# A helical minibinder against a Kribbella anticodon binding domain

A phenylalanine on a target helix, among aliphatic side chains from the neighboring helix turns and strands, marked the site examined here. The target was a cysteinyl-tRNA ligase anticodon binding domain-containing protein from Kribbella, possibly a single domain of it. All structures were modelled, and all effects on binding were computed from them rather than measured.

Target sequence: MTVPRVKVAVAFLDGKEIVLQDATSRELARERHDQLKSEAKRIPAAFRAHGYPWSDSGDPHESEFRRWVEGDPDLSPAANALLRARSKAFDQGDKGKADLRELRTDLSNLGYSVKDKDKKQYWRATT

Starting binder sequence: SKEAMKKLYEYKEKKTAIAMKLVDEYAKKNGLSEDQTKDIKVDAFVAIFIAYVAERLAIKEAEKQ

Computed backbone of the complex, before any changes:
């Protein structure tokens, strides 16, 4: 294997994005695969050939996500504030996309992963 | 820094585009099938992406110190 080793516990597709997670279920990277165009079907086999585990069923932690509601008592005030800020960034369209990405990173640093669906946010604690 | 991450991302995008063109040129010169060409392209994409992730993590680690 000539590719530098990153400690990837699992990789999967989330829509048009390739997602990598580490052993503590934290997100290492999330990137679009646009330059492959119609060849996305070949991505799982390519990751496996490079020695990285691939999940064909998506995020292995999918069932752990909970719907976020404002002021969730199971979340710290900082985490609730970050999710609130992300909710407002959704309303900004393209102008909010950088904020959505940065706030996802901030939440990851606090030990939370987030999932967005139809402007609703879901969260889980990372292990 | 955000500027360093932006430049790294742009470099990764350029490397990927160049790699795709080089694979096409190699495939035409050597008479590769369409499927063989697609496999090489995806393999190159994964290699470049993982190298990008490794470099990105190294930069973040250096910035903590």
């Amino acid at each position: 294997m000539t590719v530098p080793r990153v400690k990837v516990a699992v990789a999967f597709l989330d829509g048009k994005e390739i997602v990598l997670q580490d052993a503590t279920s934290r997100e290492l990277a999330r990137e679009r695969h646009d330059q492959l165009k119609s060849e996305a079907k070949r991505i799982p086999a390519a990751f496996r050939a490079h020695g990285y585990p691939w999940s064909d069923s998506g995020d292995p932690h999918e069932s752990e996500f909970r719907r976020w509601v404002e002021g969730d008592p199971d979340l710290s005030p900082a985490a609730n504030a970050l999710l609130r800020a992300r909710s407002k960034a959704f309303d900004q369209g393209d102008k909010g996309k950088a904020d959505l990405r940065e706030l996802r990173t901030d939440l990851s640093n606090l030990g939370y992963s987030v999932k967005d669906k139809d402007k609703k946010q879901y969260w889980r604690a990372t292990t | 820094s955000k500027e360093a991450m932006k430049k790294l991302y742009e470099y990764k995008e350029k490397k990927t585009a160049i790699a795709m063109k080089l694979v096409d040129e190699y495939a035409k010169k050597n008479g590769l099938s369409e499927d063989q060409t697609k496999d090489i392209k995806v393999d190159a994409f994964v290699a470049i992406f993982i190298a990008y992730v490794a470099e990105r993590l190294a930069i973040k680690e250096a910035e903590k110190q």

The 65-residue binder laid helix 2 across the target's Phe47 and its neighbors, while helix 1 touched the target's Gln35 and Glu102. Each variant was made from the running best and compared with it. Changes always refer to binder residues.

## Contacts along helix 2

The Glu13Asn/Phe45Leu/Leu57Phe variant was predicted to bind the target worse. In helix 1, Asn13 lost the hydrogen bond to the target's Gln35. In helix 2, Leu45 kept the target's His33 and Leu36 but traded Ile18 for Gln35, while Phe57 added the target's Val6 to its Leu28 contact. Either loss could have contributed, and the starting design remained the running best.

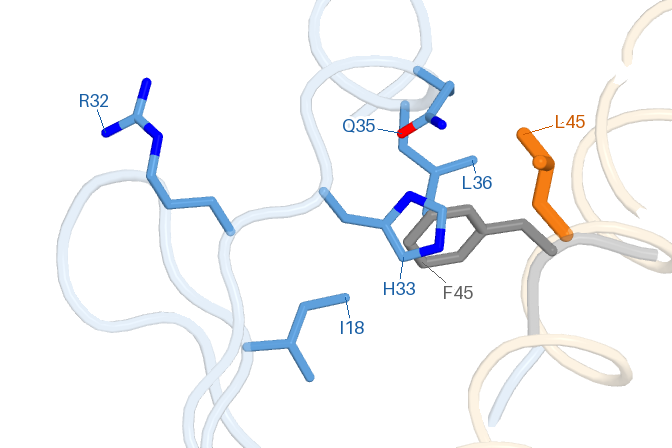
Phe45Leu near target Ile18, His33, Gln35 and Leu36, with the old side chain gray, the new one orange and target residues blue. Throughout, dashed lines are the polar contacts of just the one model drawn; the text goes by what most predictions agree on, which may be fewer bonds.

In simulations, the Asp35Ala variant bound about as favorably as the running best and was not kept. Alanine gave up a salt bridge to the target's Arg42. That bridge may have been dispensable because the binder's Asp39 paired with the same arginine.

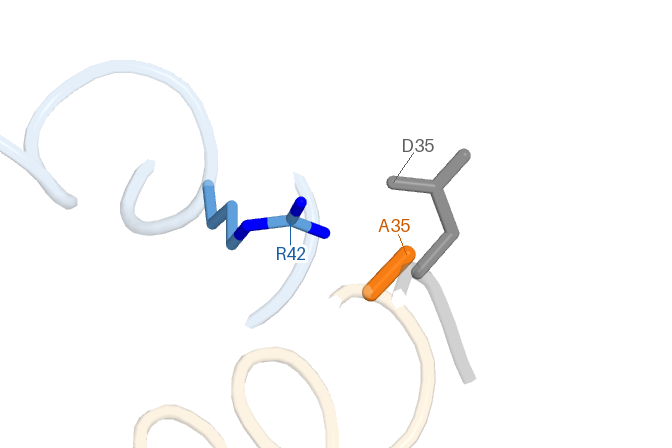
Asp35Ala beside target Arg42.

The Ile50Phe form was predicted to grip the target far less tightly. The ring kept isoleucine's contacts with the target's Val3 and Tyr52 and added Leu20 and Phe47, but the binder's Val42 lost the target's Ala46. A bulky, rigid ring may have unseated the helix despite touching more residues.

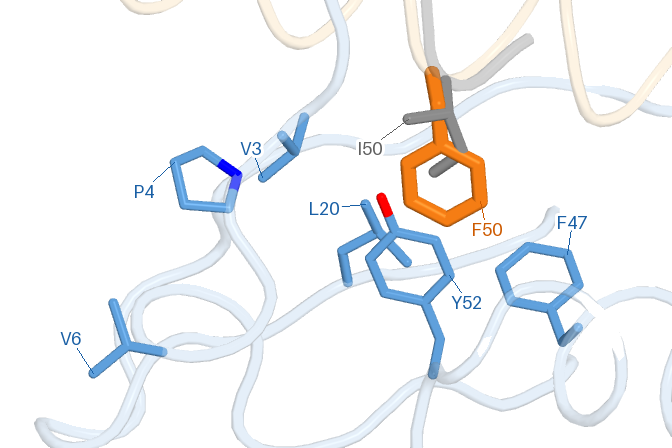
Ile50Phe among target Val3, Leu20, Phe47 and Tyr52.

Scoring Arg56Lys suggested essentially unchanged binding, and arginine was retained. Both side chains hydrogen-bonded to the backbone of the target's Leu28, a role that either long, cationic donor could apparently fill.

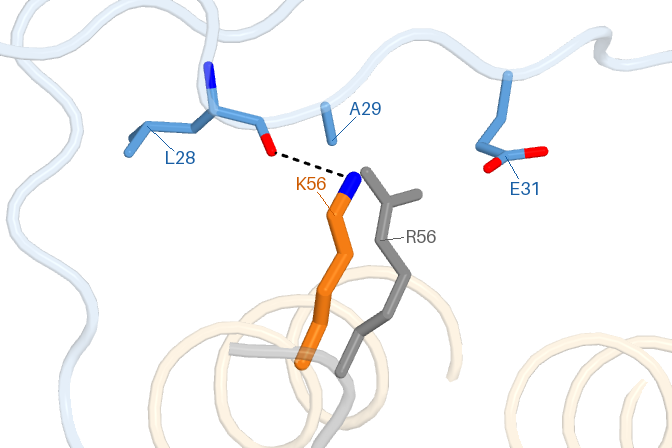
Arg56Lys near target Leu28, Ala29 and Glu31.

## The nonpolar face of helix 2

The Lys38Ala/Val42Arg/Ile50Phe variant was expected to bind far worse. It could not be placed reliably on the target, so its contacts were unknown. The changes removed lysine's salt bridge to the target's Glu39 and put a positive charge where valine had nestled against the target's Leu36, Arg42, Ile43 and Ala46. Ile50Phe had already been costly alone, which left the other effects unresolved.

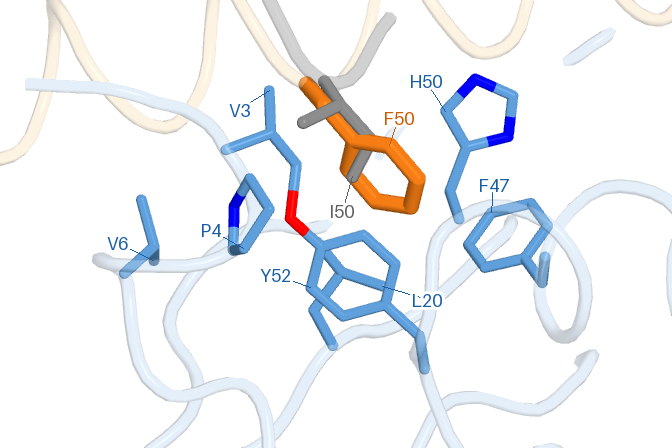
Ile50Phe with target Val3, Leu20, Phe47, His50 and Tyr52.

In simulations, the Val46Asn variant bound far less favorably than the running best and yielded no dependable complex. Valine had rested against the target's Ala46, Phe47 and His50. An amide there would probably shed water without finding enough hydrogen-bond partners in return.

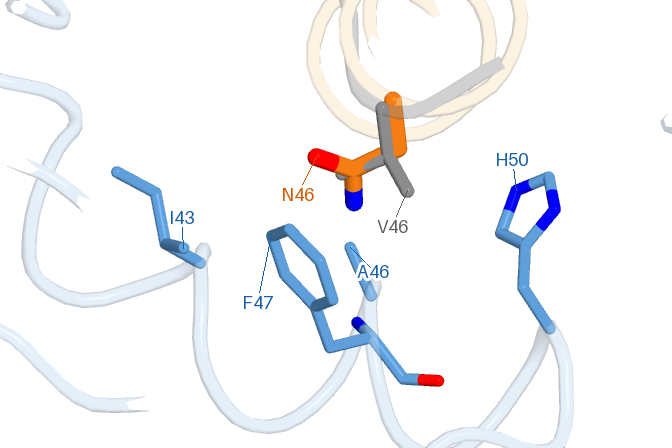
Val46Asn, laid onto the earlier design's pose, near target Ala46, Phe47 and His50.

The Asp43Glu/Phe49Gln/Leu57Ile form was predicted to hold the target far less tightly. Glu43 kept the hydrogen bond to the target's His50 but not the packing, and Ile57 only grazed the target's Val6 and Leu28. Phe49 had spanned the target's Ile18, Leu20, Ala29, Glu31 and Phe47, whereas glutamine merely brushed Glu31. Losing that ring was the likeliest cause, although it was not tested alone.

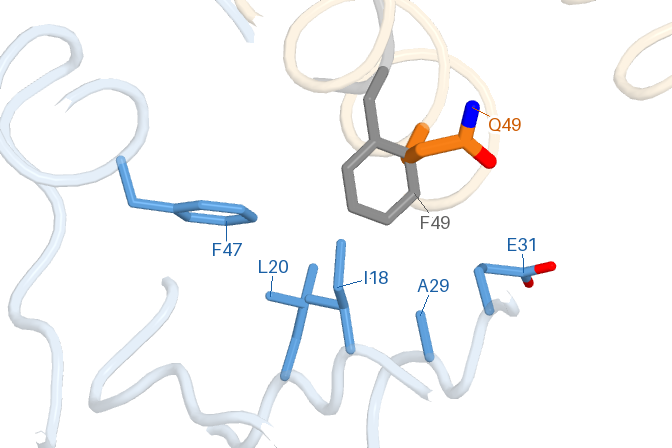
Phe49Gln among target Ile18, Leu20, Ala29, Glu31 and Phe47.

Scoring Val42Tyr/Ile50Phe/Arg56Tyr suggested far poorer binding. No trustworthy arrangement of the complex emerged. Tyrosine may have crowded the target helix where Val42 had sat, and it replaced the donor to the target's Leu28 backbone at position 56, but Ile50Phe alone could have explained the result.

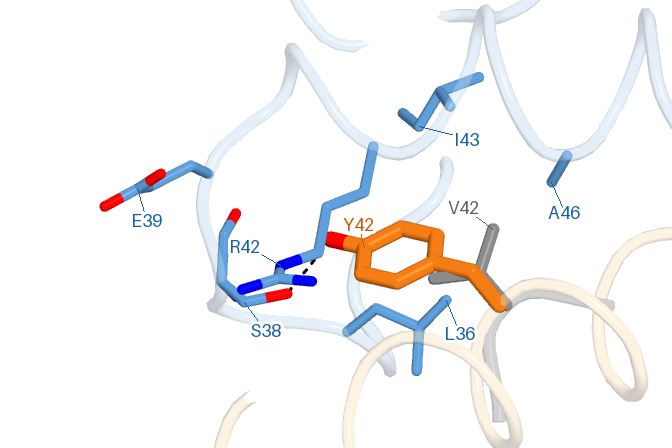
Val42Tyr near target Leu36, Arg42, Ile43 and Ala46.

The Ile50Val variant was computed to bind about equally and was not adopted. The shorter side chain lost the target's Val3 but kept Tyr52, so this position seemed to tolerate trimming better than an aromatic ring.

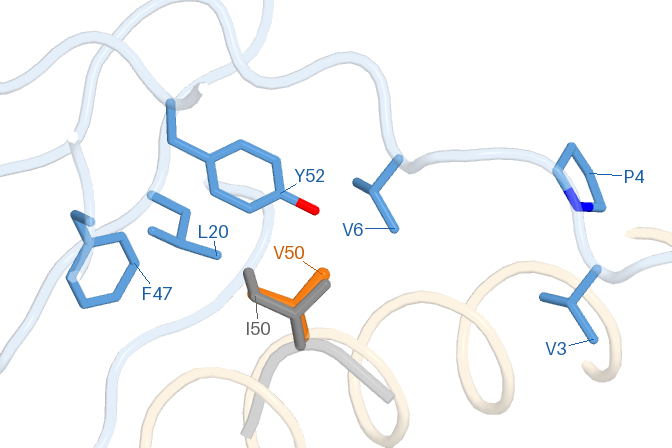
Ile50Val near target Val3 and Tyr52.

In simulations, the Val46Ser variant bound far less favorably than the running best. Serine kept the target's Phe47 but lost Ala46 and His50, and the binder's Val42 also left Ala46. New contacts from the binder's Ile50 to the target's Phe47 and His50 did not compensate. Together with Val46Asn, this implied a need for nonpolar packing at position 46.

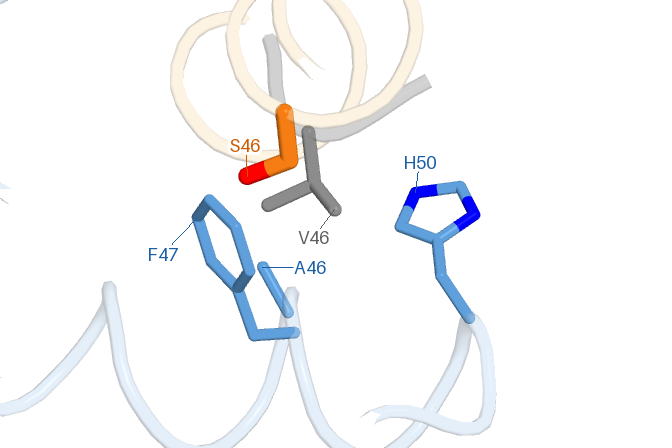
Val46Ser facing target Ala46, Phe47 and His50.

## Helix 1 and the polar contacts

The Lys2Arg/Ala17Gly/Asp35Tyr form was predicted to grip just about as tightly, and was set aside. Arg2 moved its salt bridge from the target's Glu102 to Asp99, Gly17 lost a backbone hydrogen bond to the target's Gln35, and Tyr35 lay against the target's Arg42 in place of a salt bridge. The binder's Arg56 also left the target's Leu28 for Glu102. These gains and losses may have balanced.

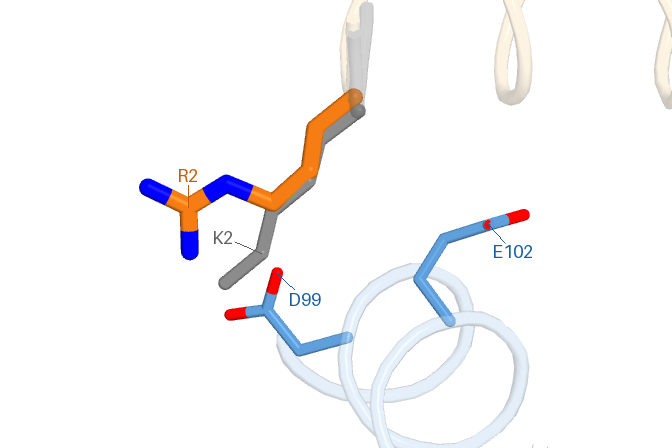
Lys2Arg near target Asp99 and Glu102, with the old binder laid onto the new pose.

Scoring Tyr9His suggested better binding, and this variant became the running best. Tyrosine in helix 1 had scarcely reached the target's Glu31. Histidine hydrogen-bonded to it, and the binder's Lys12 came to rest against it too. The smaller ring probably presented its donor at a better distance from the carboxylate.

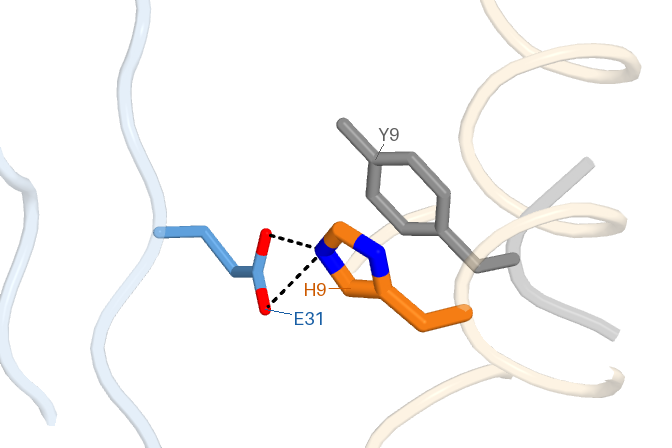
Tyr9His beside target Glu31.

The Asp43Pro variant, built on the His9 design, was predicted to bind far worse. Aspartate had made side-chain and backbone hydrogen bonds with the target's His50, whereas proline only skimmed the target's Ala46. The binder's Glu13 and Thr16 also lost the target's Gln35, and Val42 lost Ala46. Proline lacks a backbone amide hydrogen and may have distorted helix 2, spreading the disruption.

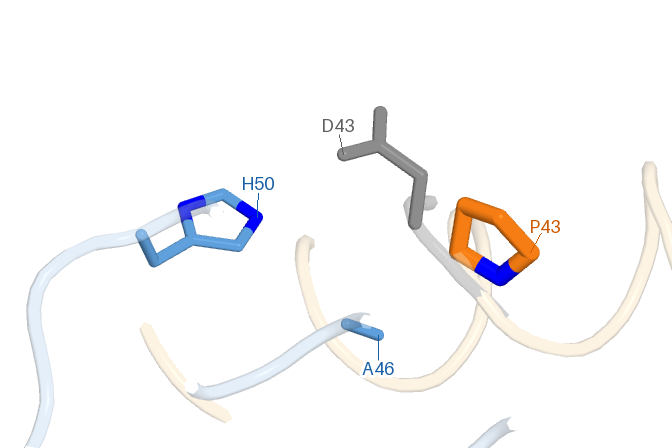
Asp43Pro near target Ala46 and His50.

## The central turns of helix 2

In simulations, the Phe45Tyr variant bound about as favorably as the running best, which stayed in place. The ring kept the target's Ile18 and Leu36, and its hydroxyl bonded to the backbone of the target's Arg32. Lost packing on the target's His33, and between the binder's Ile50 and the target's Val6, may have offset that gain.

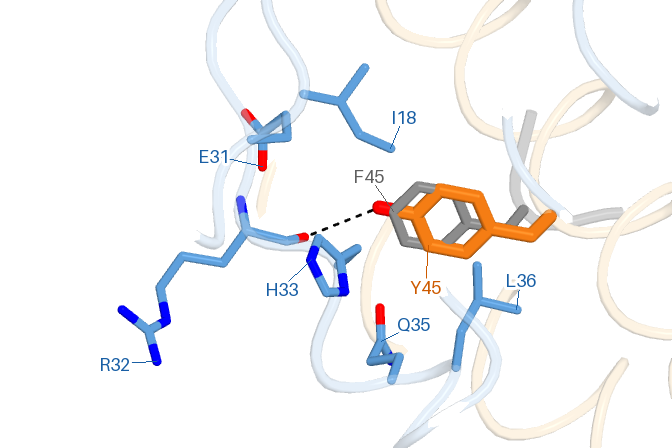
Phe45Tyr among target Ile18, Arg32, His33 and Leu36.

The Asp43Ser form was predicted to grip about as tightly and was not carried forward. Serine preserved the hydrogen bonding to the target's His50, suggesting that a polar partner in an intact helix mattered more than negative charge.

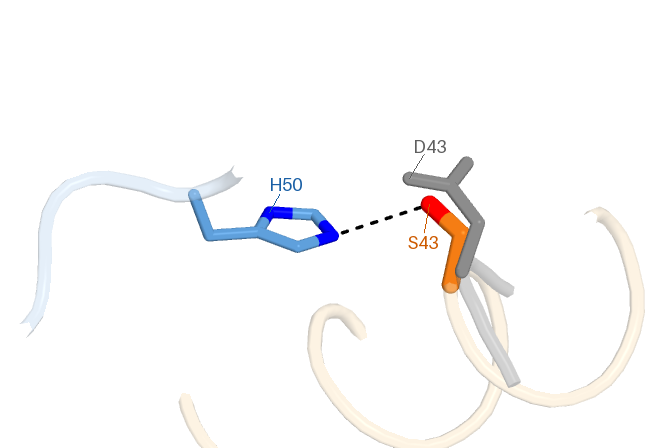
Asp43Ser beside target His50.

Scoring Val42Lys/Phe45Leu/Ala47Tyr suggested far poorer binding. The models gave no credible placement. Lysine brought positive charge toward the target's Arg42, leucine removed the ring from the target's Ile18, and tyrosine added bulk where alanine had just reached the target's His50. Their separate effects could not be distinguished.

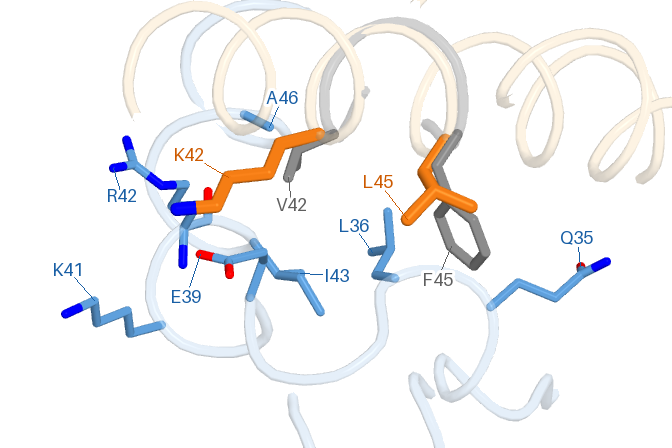
Val42Lys and Phe45Leu, laid onto the earlier design's pose, near target Gln35, Leu36, Arg42 and Ile43.

The Phe45Tyr/Ile50Met/Arg56Lys variant was predicted to bind better and became the running best. Tyr45 bonded to the target's Arg32 backbone, this time keeping His33. Met50 added the target's Leu20 to the Val6 and Tyr52 contacts that isoleucine made in the His9 design. Lys56 restored the bond to the target's Leu28 backbone, which arginine had lost in that design.

Elsewhere, the binder's Tyr52 gained a hydrogen bond to the target's Glu31, and Val53 and Leu57 gained packing on the target's Leu20 and Val6, respectively, while Phe49 left Ala29. Flexible methionine may have fitted where phenylalanine could not. However, it was never tested alone and the other changes had each been neutral, so the gain could be assigned only to the combination.

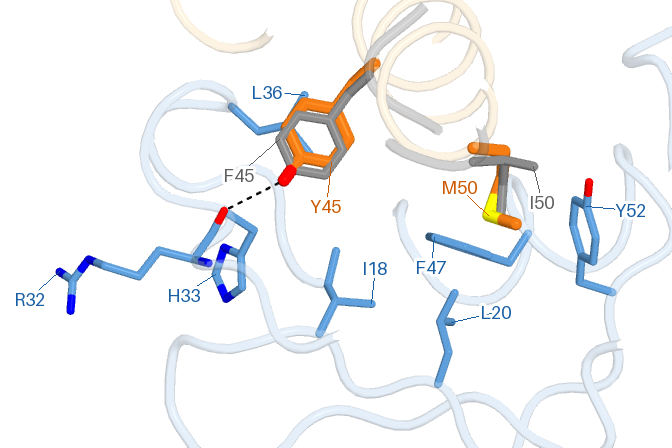
Ile50Met and Phe45Tyr with target Ile18, Leu20, Arg32, His33, Leu36 and Tyr52.

## The overall best design

The best design carried Tyr9His/Phe45Tyr/Ile50Met/Arg56Lys. It was predicted to bind better than the starting design, with a confidently modelled interface.

Final binder sequence: SKEAMKKLHEYKEKKTAIAMKLVDEYAKKNGLSEDQTKDIKVDAYVAIFMAYVAEKLAIKEAEKQ

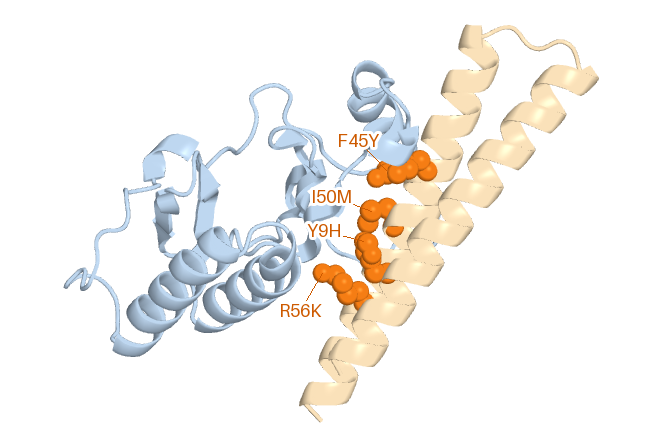
The final complex, with the target pale blue, the binder pale orange and side chains that differ from the start as orange spheres.

## What this target wants from a binder

The predictions favored a nonpolar stripe on an unbroken helix 2. Binder Val46, against the target's Phe47, was the clearest requirement. Valine at 42 and aromatic rings at 45 and 49 also appeared important, although their losses were tested only in combinations. Position 50 accepted isoleucine, valine or methionine, and Val53 and Leu57 extended the stripe toward the target's Val6 and Leu28.

Around this stripe, the models favored histidine at binder position 9 for the target's Glu31, aspartate or serine at 43 for the target's His50, and lysine or arginine at 56 for the target's Leu28 backbone. The salt bridge from position 35 appeared optional. The predictions argued against polar residues at 46, phenylalanine at 50 and proline at 43 and, less certainly, against large or charged residues at 42 and loss of the ring at 45 or 49.